# Fitting a minibinder to a thiamine pyrophosphate enzyme

The target is a bacterial protein containing the N-terminal TPP-binding domain of a thiamine pyrophosphate (TPP) enzyme: MEWLKEHKENARKFSAALKKEGFNFFTGVPCSLLGALIEDLSKKKGACYIPAVREDAAFGTAGGAYLAGKLPAVLIQNSGLGYSLNVLTSFNLIYKIPVLCIVGFRGHGPDAPEHLVMGKSCLKILEDVGIGTMVPEKETLNEALARAKKVMTEKKEPFAIFIKKGIFGA

The starting design is a 70-residue minibinder: SVWSEEEYQRRLNEMRQRLLAKLKARVLEIMDEYADDPERMFAEIHQAIEDFLAVRAYYHNKITRAARGE

Here is the predicted structure of the unmutated complex.
Amino acid sequence: MEWLKEHKENARKFSAALKKEGFNFFTGVPCSLLGALIEDLSKKKGACYIPAVREDAAFGTAGGAYLAGKLPAVLIQNSGLGYSLNVLTSFNLIYKIPVLCIVGFRGHGPDAPEHLVMGKSCLKILEDVGIGTMVPEKETLNEALARAKKVMTEKKEPFAIFIKKGIFGA
Amino acid sequence: SVWSEEEYQRRLNEMRQRLLAKLKARVLEIMDEYADDPERMFAEIHQAIEDFLAVRAYYHNKITRAARGE
């Protein structure tokens, strides 16, 4: 399956880039659009990826990890942002606790009905509460990561990278 | 209210910063104690965050009542 090999290779490269940038605490809720990335992060000895039961728990725990000196990334699909806004606005933004949000971009184009509202609205929702976003192509993932790291370091704010269908999964 | 808005916000911020410092200390203890058990480390950090949020809500209400003279 050529597309499966491509997704795995994209994930391997991005996982390596994340770790090179110092990301060392990974959590989230499974999302098919991020499948190859979750798989790659889960394989490594001493792997930092630990699934959470719900998106708000993932963000809360990632915030705690940051306070303890880790650099966290949280992997979710965009519909999970609904659970996450409270912790992001009342904890992360207020206390200047950055986190990288790696977001599977459901409802970006044709998708199941339950994803269409957040697919149309999620970028604006994050921008309205003051969380920066990027929607990279496969070829500009490292550019998006560099932008995210700069914002997290300089402003101590969350930043979200939205992953389109076909990069790390279907 | 008994307090100015500025005094109210100052008191809330002081409480939040004290609780945040305690949370940081607790998470550092958890990471040291469970360094070889990542799943338990995650569960303990998650519990510490839940405890922090509950205690913050409790003291927020206490401070609000004090600001109103209650």

The site is largely nonpolar. The target's helices present small residues (Ala57, Gly60, Thr61, Gly64, Ala65 and Ala68) along with the bulkier Leu67, Phe91 and Tyr95, and its strands contribute Phe25, Ile50 and Pro51. The binder meets this surface with two helices.

All the structures and binding outcomes here are computed predictions, not measurements. Each variant makes replacements in the binder and is compared with the best design so far.

## 1. Arg16→Asp + Leu23→Tyr + Met31→Tyr

Are these replacements predicted to harm binding? Yes, they are deleterious.

All three sit on the binder's first helix. Originally, Arg16 lies against target Tyr95, Leu23 against target Leu67 and Phe91, and Met31 against target Ala65, Ala68 and Lys70. With a charge reversed and two rings added, the binder has no reliable placement, so the cause is unclear. The starting design stays.

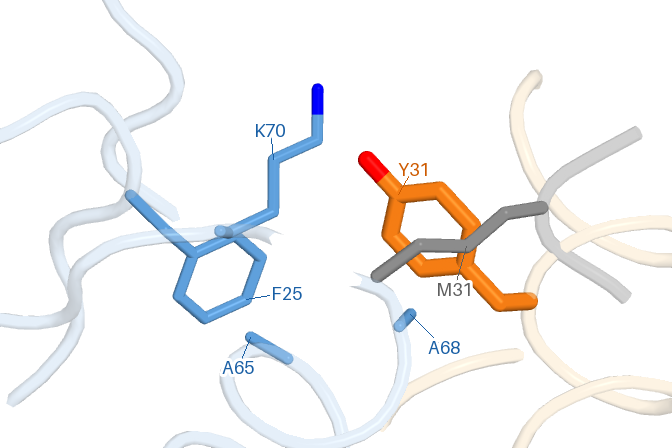
Met31→Tyr near target Phe25, Ala65, Ala68 and Lys70, with the old side chain gray, the new one orange and target residues blue. Only one of the repeated predictions is pictured each time, with dashes for its possible hydrogen bonds; the text counts only contacts that most of the models share.

## 2. Ile45→Gln + Arg56→Tyr

Does this pair tighten or loosen the modelled complex? It loosens it greatly.

On the binder's second helix, Ile45 rests on target Thr61, and Arg56 hydrogen-bonds to the backbone of target Ser90. Glutamine brings a polar amide to a packing position, and tyrosine lacks arginine's flexible reach. Either could matter, but the new contacts are uncertain.

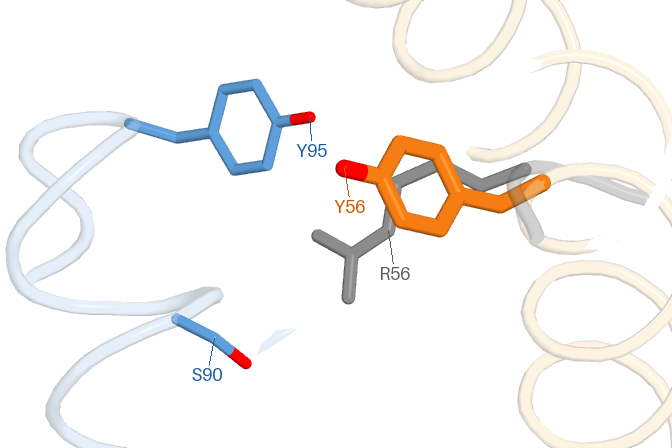
Arg56→Tyr, overlaid on the earlier design's pose, beside target Ser90 and Tyr95.

## 3. Phe42→Leu + His46→Val

In predicted binding, is this variant an improvement or a regression? A large regression.

Binder Phe42, on the second helix, spans target Thr27, Ile50, Ala52 and Thr61, while binder His46 touches target Ala57. Branched aliphatic side chains may fit this patch less well than the rings they replace, though the model finds no dependable arrangement to show it.

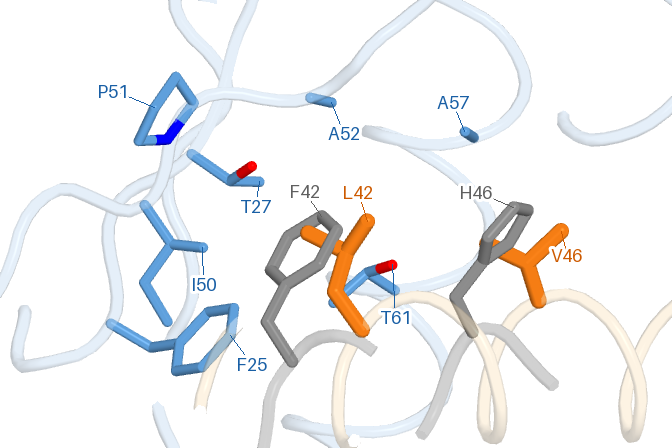
Phe42→Leu + His46→Val among target Thr27, Ile50, Ala52, Ala57 and Thr61.

## 4. Lys24→Trp + Val27→Gly

Is binding expected to suffer from these replacements? Yes, severely.

On the binder's first helix, Lys24 leans on target Leu67, and Val27 covers target Gly64 and Ala68. The variant cannot be positioned with confidence. Glycine removes the valine's packing surface and tends to destabilize helices, while tryptophan may be hard to accommodate.

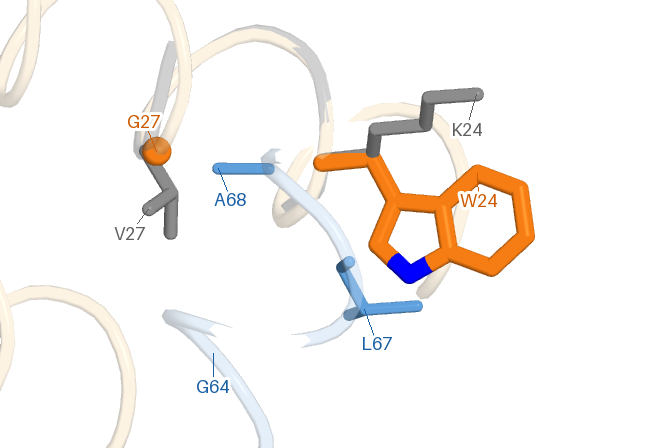
Lys24→Trp + Val27→Gly, overlaid on the earlier pose, with target Gly64, Leu67 and Ala68.

## 5. Val27→Gln + Met31→Asp

In the model, does the complex become tighter or looser? Much looser.

Binder Val27 and Met31 together cover the target's small Gly64, Ala65 and Ala68. No trustworthy contacts emerge for their replacements. A plausible reading is that an amide and a carboxylate must shed water to sit here and get little in return.

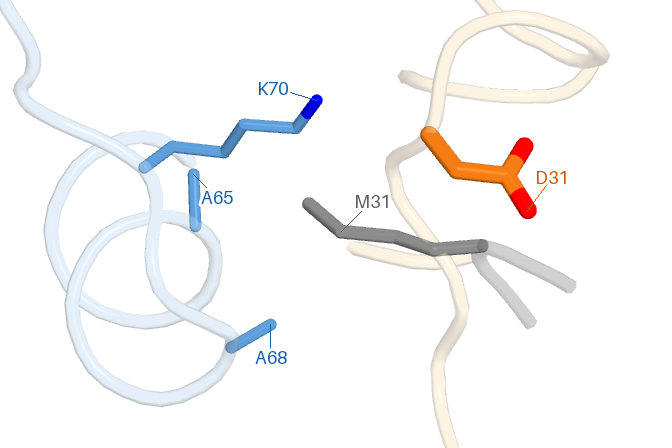
Met31→Asp, superimposed on the earlier pose, near target Ala65, Ala68 and Lys70.

## 6. Arg16→Tyr + Val27→Ala + Phe42→Ile

Is this a step forward or back for computed binding? A step back.

The replacements alter the binder's contact with target Tyr95, shorten the side chain over target Gly64 and Ala68, and put a branched residue where a ring met target Ile50 and Thr61. Poorer packing is possible, but the binding geometry is too uncertain to single out a cause.

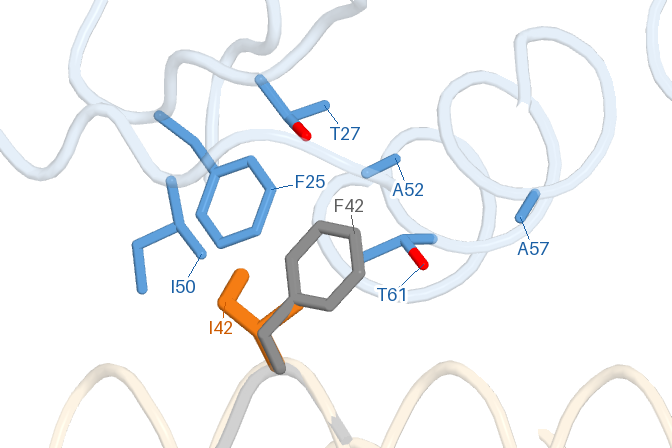
Phe42→Ile with target Phe25, Thr27, Ile50, Ala52, Ala57 and Thr61.

## 7. Arg16→Glu + Phe42→Asp

Are two acidic replacements deleterious to predicted binding? Yes, strongly.

Binder Arg16 originally lies on target Tyr95, and binder Phe42 on the mostly nonpolar patch around target Ile50. Neither surface offers an obvious partner for a negative charge, which may be why the variant finds no convincing position.

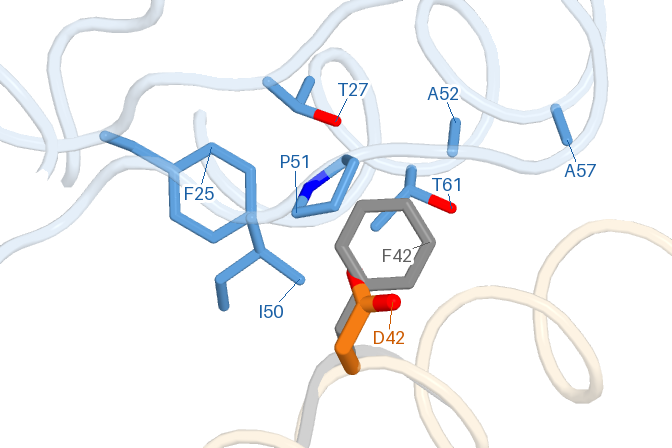
Phe42→Asp, placed on the earlier pose, near target Thr27, Ile50, Ala52 and Thr61.

## 8. Pro38→Asn + Phe42→Glu

Does this pair strengthen or weaken the modelled complex? It weakens it.

Binder Pro38, on the second helix, only grazes target Ile50, whereas binder Phe42 packs broadly. Trading that ring for a charge is therefore the likelier problem, although the variant's contacts are unresolved. The starting design remains the best so far.

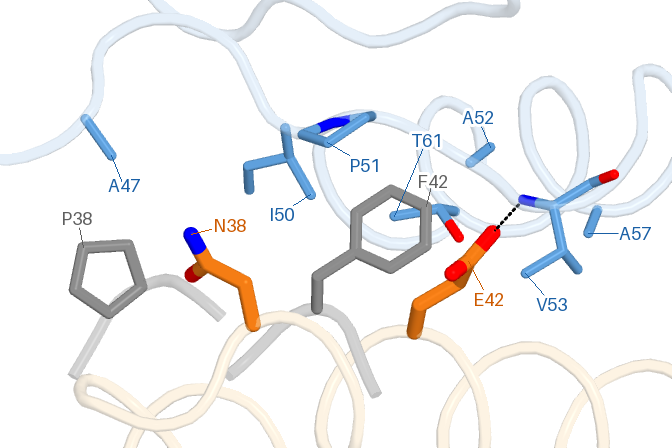
Pro38→Asn + Phe42→Glu beside target Ile50, Pro51, Ala52 and Thr61.

## 9. Leu23→Tyr + Phe42→Gly

For predicted binding, is this an improvement or a regression? An improvement, and both replacements carry forward.

Binder Gly42 gives up the ring's packing, but its backbone hydrogen-bonds to target Thr61. Other binder residues gain contacts: Met31 with target Phe25, Glu39 with target Pro51, and Ile45 with target Gly64. Removing the side chain may let the helix settle closer, which leucine, isoleucine, aspartate and glutamate would not allow.

There are losses too. Binder Tyr23 has no consistent contact where leucine met target Leu67 and Phe91, and binder Arg56 loses its bond to target Ser90. The contacts point toward glycine, but this variant does not separate the two replacements.

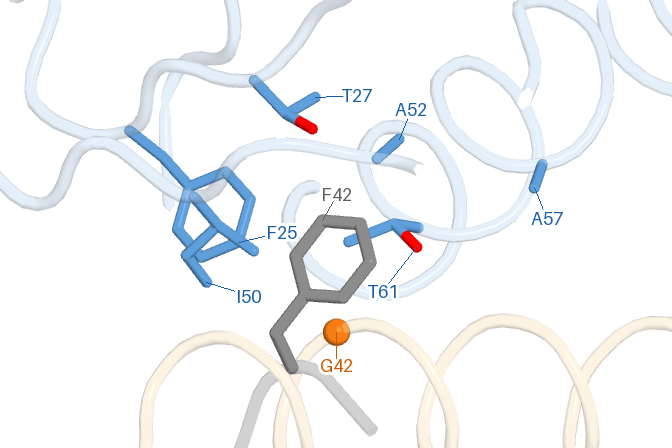
Phe42→Gly amid target Phe25, Thr27, Ile50, Ala52, Ala57 and Thr61.

## 10. Glu39→Trp + Met41→Ile

Do these replacements hurt computed binding? Yes, badly.

In the best design so far, binder Glu39 rests on target Pro51, and binder Met41 just brushes target Ile50. A large ring and a branched side chain might disturb the seating of the second helix, but there is no reliable structure to confirm that.

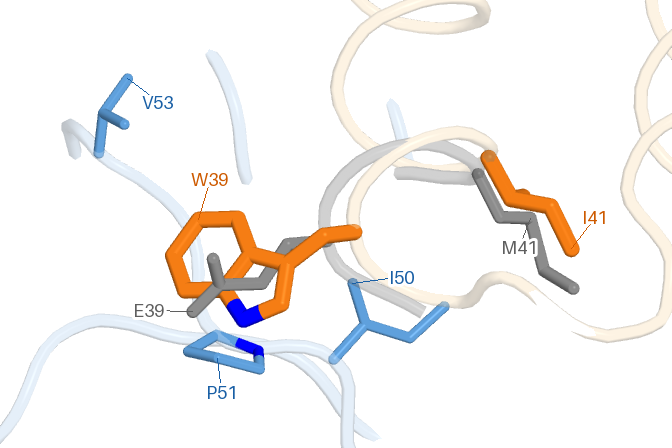
Glu39→Trp + Met41→Ile next to target Ile50, Pro51 and Val53.

## 11. Leu28→Phe + Ile49→Thr + Leu53→His

Does this trio tighten or loosen the predicted complex? It loosens it considerably.

Binder Ile49 covers target Gly60, Gly64 and Phe91, of which threonine keeps only Gly60. Binder Phe28 scarcely reaches target Ala68, where leucine packed, and binder His53 still meets target Phe91 but is more polar than leucine.

Binder Tyr23 now bonds to the backbone of target Gly60 and touches target Gly64 and Leu67. However, binder Leu20, Glu39 and Gly42 lose their links to target Leu67, Pro51 and Thr61, respectively. Thinner nonpolar packing seems to unsettle the wider interface.

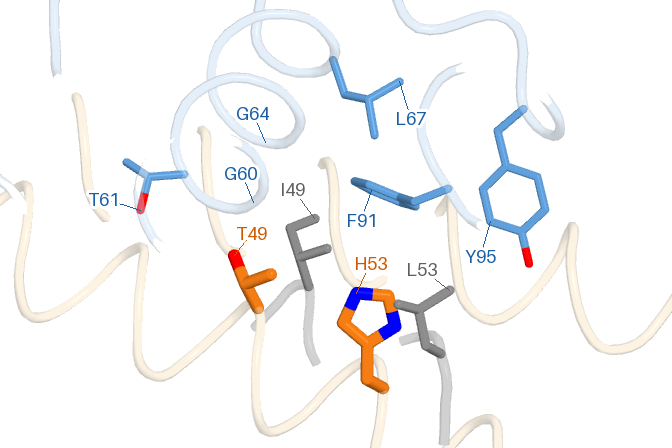
Ile49→Thr + Leu53→His facing target Gly60, Gly64, Leu67, Phe91 and Tyr95.

## 12. Lys24→Arg + His46→Ala

Does modelled binding advance or slip with this pair? It advances, and both replacements are kept.

Binder Arg24 preserves lysine's packing against target Leu67 and adds a hydrogen bond to that residue's backbone. Binder Ala46 touches target Ala57 as histidine did, with much less bulk. Elsewhere, binder Pro38 settles onto target Ile50, while binder Val27 and Met31 lose target Ala68 and Lys70, respectively. The gain could reflect the new bond, a closer fit or both.

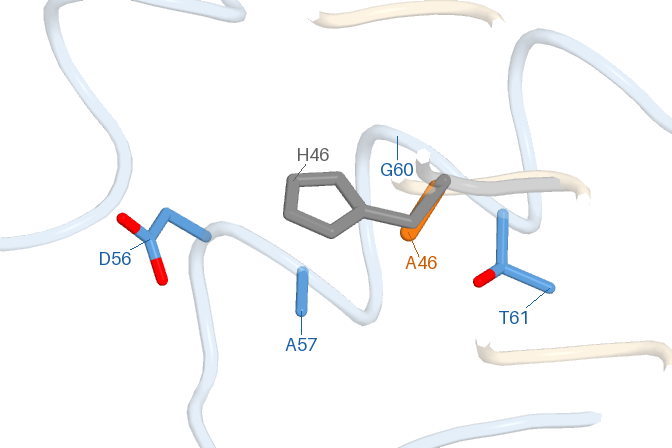
His46→Ala opposite target Asp56, Ala57, Gly60 and Thr61.

## 13. Tyr23→Leu + Ile49→Val + Phe52→His

Is this combination predicted to be deleterious? No, it is advantageous, and all three replacements carry forward.

Restoring binder Leu23 recovers the contacts with target Leu67 and Phe91 that tyrosine lacked. Binder Val49 lets go of target Gly64 but holds target Gly60 and, unlike threonine, Phe91. Binder His52 keeps a ring against target Phe91 and Tyr95 while adding a hydrogen bond to the latter. Binder Met41 also gains target Phe25. Recovered packing and the new bond may share the credit.

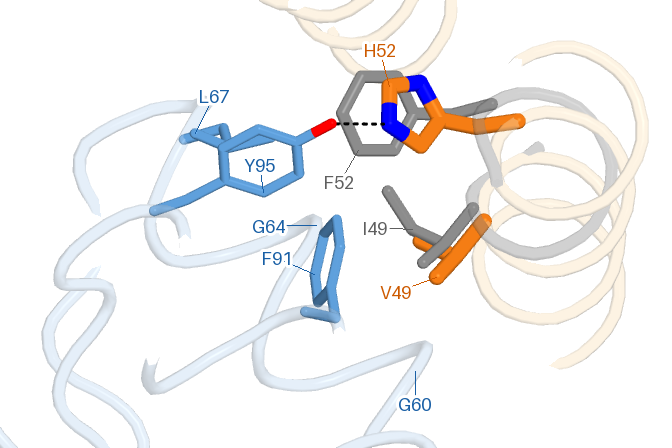
Ile49→Val + Phe52→His with target Gly60, Gly64, Leu67, Phe91 and Tyr95.

## 14. Pro38→Met + Arg56→Asn

Is the computed complex tighter or looser after these replacements? Looser.

In the best design so far, binder Arg56 again bonds to the backbone of target Ser90, and also to target Tyr95. Asparagine keeps only the Tyr95 bond, probably because it is shorter. Binder Met38 retains target Ile50 and adds target Cys48, but binder Met41 and His52 lose target Phe25 and Phe91, respectively.

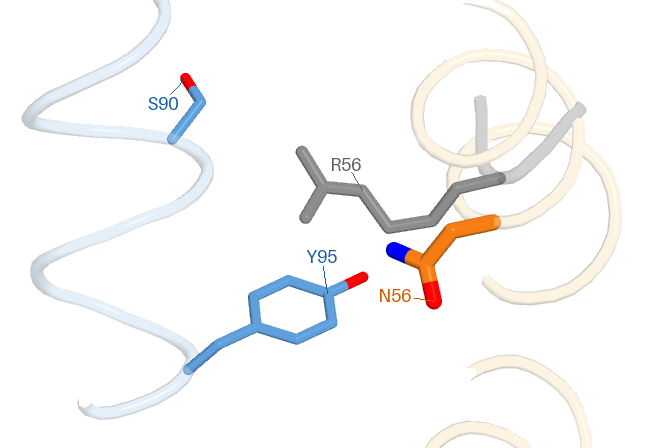
Arg56→Asn alongside target Ser90 and Tyr95.

## 15. Pro38→Ile + Val49→Trp + Leu53→Val

Is this variant expected to bind better or worse than the best design so far? Far worse.

Binder Ile38 keeps target Ile50, and binder Trp49 adds target Val87 to valine's contacts. Yet binder Val53 no longer reaches target Phe91, and binder Met41 and Ala46 come away from target Phe25 and Ala57. The tryptophan may prop the helix off the surface, with the shorter residue at 53 adding to the loss.

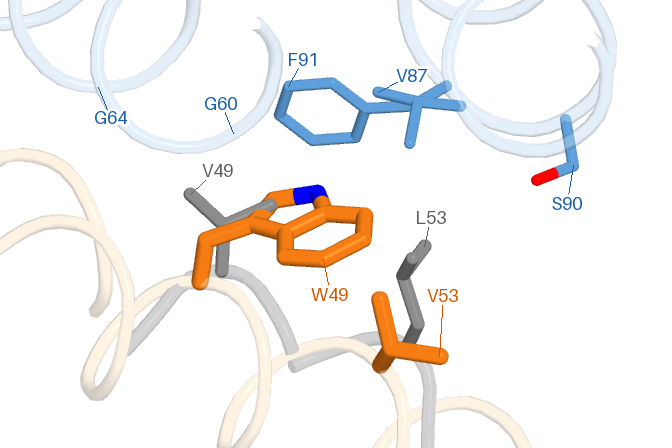
Val49→Trp + Leu53→Val near target Gly60, Gly64, Val87, Ser90 and Phe91.

## 16. Arg16→Phe + Ile45→Thr

Does this pair impair predicted binding? No, it is about neutral, and the best design so far stays.

Binder Phe16 keeps arginine's contact with target Tyr95 and adds target Ile94. Binder Thr45, branched like isoleucine, still meets target Thr61 and Gly64. Both may be tolerated, or a gain at one may cancel a loss at the other.

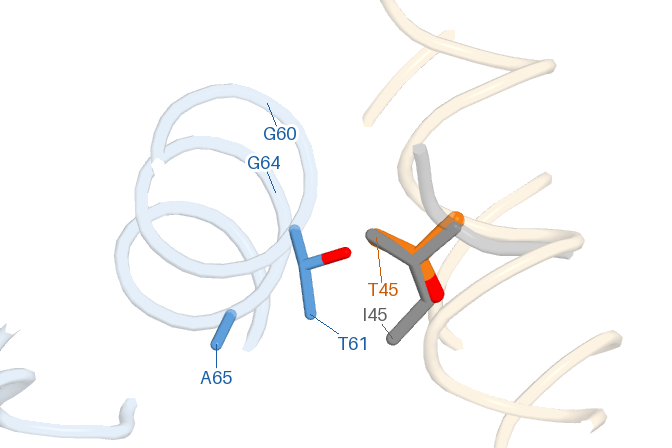
Ile45→Thr facing target Gly60, Thr61, Gly64 and Ala65.

## 17. Val27→Asn + Ala46→Ser

In the model, do these replacements tighten or loosen the complex? They loosen it.

Binder Asn27 and Ser46 keep the packing against target Gly64 and Ala57, respectively, and each bonds to its partner's backbone. Binder Met41 loses target Phe25. The contacts alone do not readily explain the result, but burying polar groups may cost more than the new bonds repay.

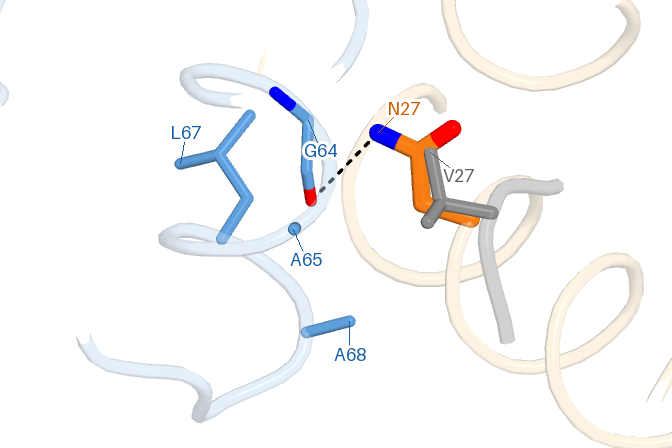
Val27→Asn beside target Gly64, Ala65, Leu67 and Ala68.

## What this target wants from a binder

The best design overall is variant 13: SVWSEEEYQRRLNEMRQRLLAKLRARVLEIMDEYADDPERMGAEIAQAVEDHLAVRAYYHNKITRAARGE

It differs from the start by Lys24→Arg + Phe42→Gly + His46→Ala + Ile49→Val + Phe52→His. Its predicted binding is far better, and its interface is modelled with confidence.

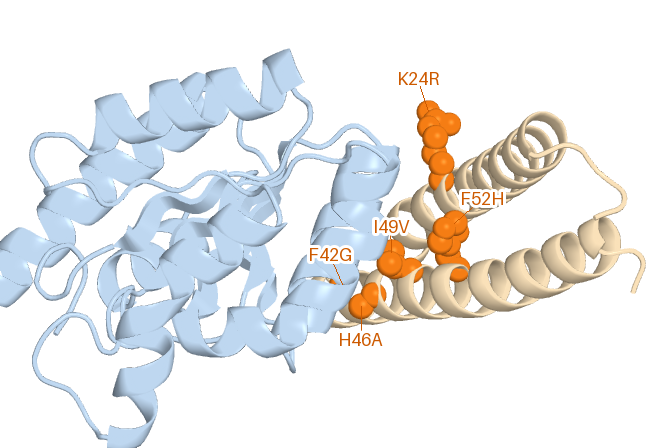
The whole final complex, with the target pale blue, the binder pale orange and side chains that differ from the start as orange spheres.

On the binder's second helix, the predictions favor very small residues at 42 and 46: glycine bonding through its backbone to target Thr61, and alanine against target Ala57. Compact branched residues suit 45 and 49, while Leu53 covers target Phe91. On the binder's first helix, they favor nonpolar Leu20, Leu23, Val27, Leu28 and Met31 over the target's stretch from Gly64 to Ala68.

The favored side-chain hydrogen bonds come from binder Arg24 and Arg56, which reach the target backbone at Leu67 and Ser90, and from binder His52 and Arg56, which engage target Tyr95. Arginine or phenylalanine at binder position 16 can cover that same tyrosine.

Because the replacements come in groups, the cautions are inferences. The predictions argue against acidic residues at binder positions 16, 31 and 42, polar or undersized ones at 27, bulk or polarity at 49, and giving up arginine's reach at 56. Overall, they favor a close, mostly nonpolar fit in which added contacts do not displace existing ones.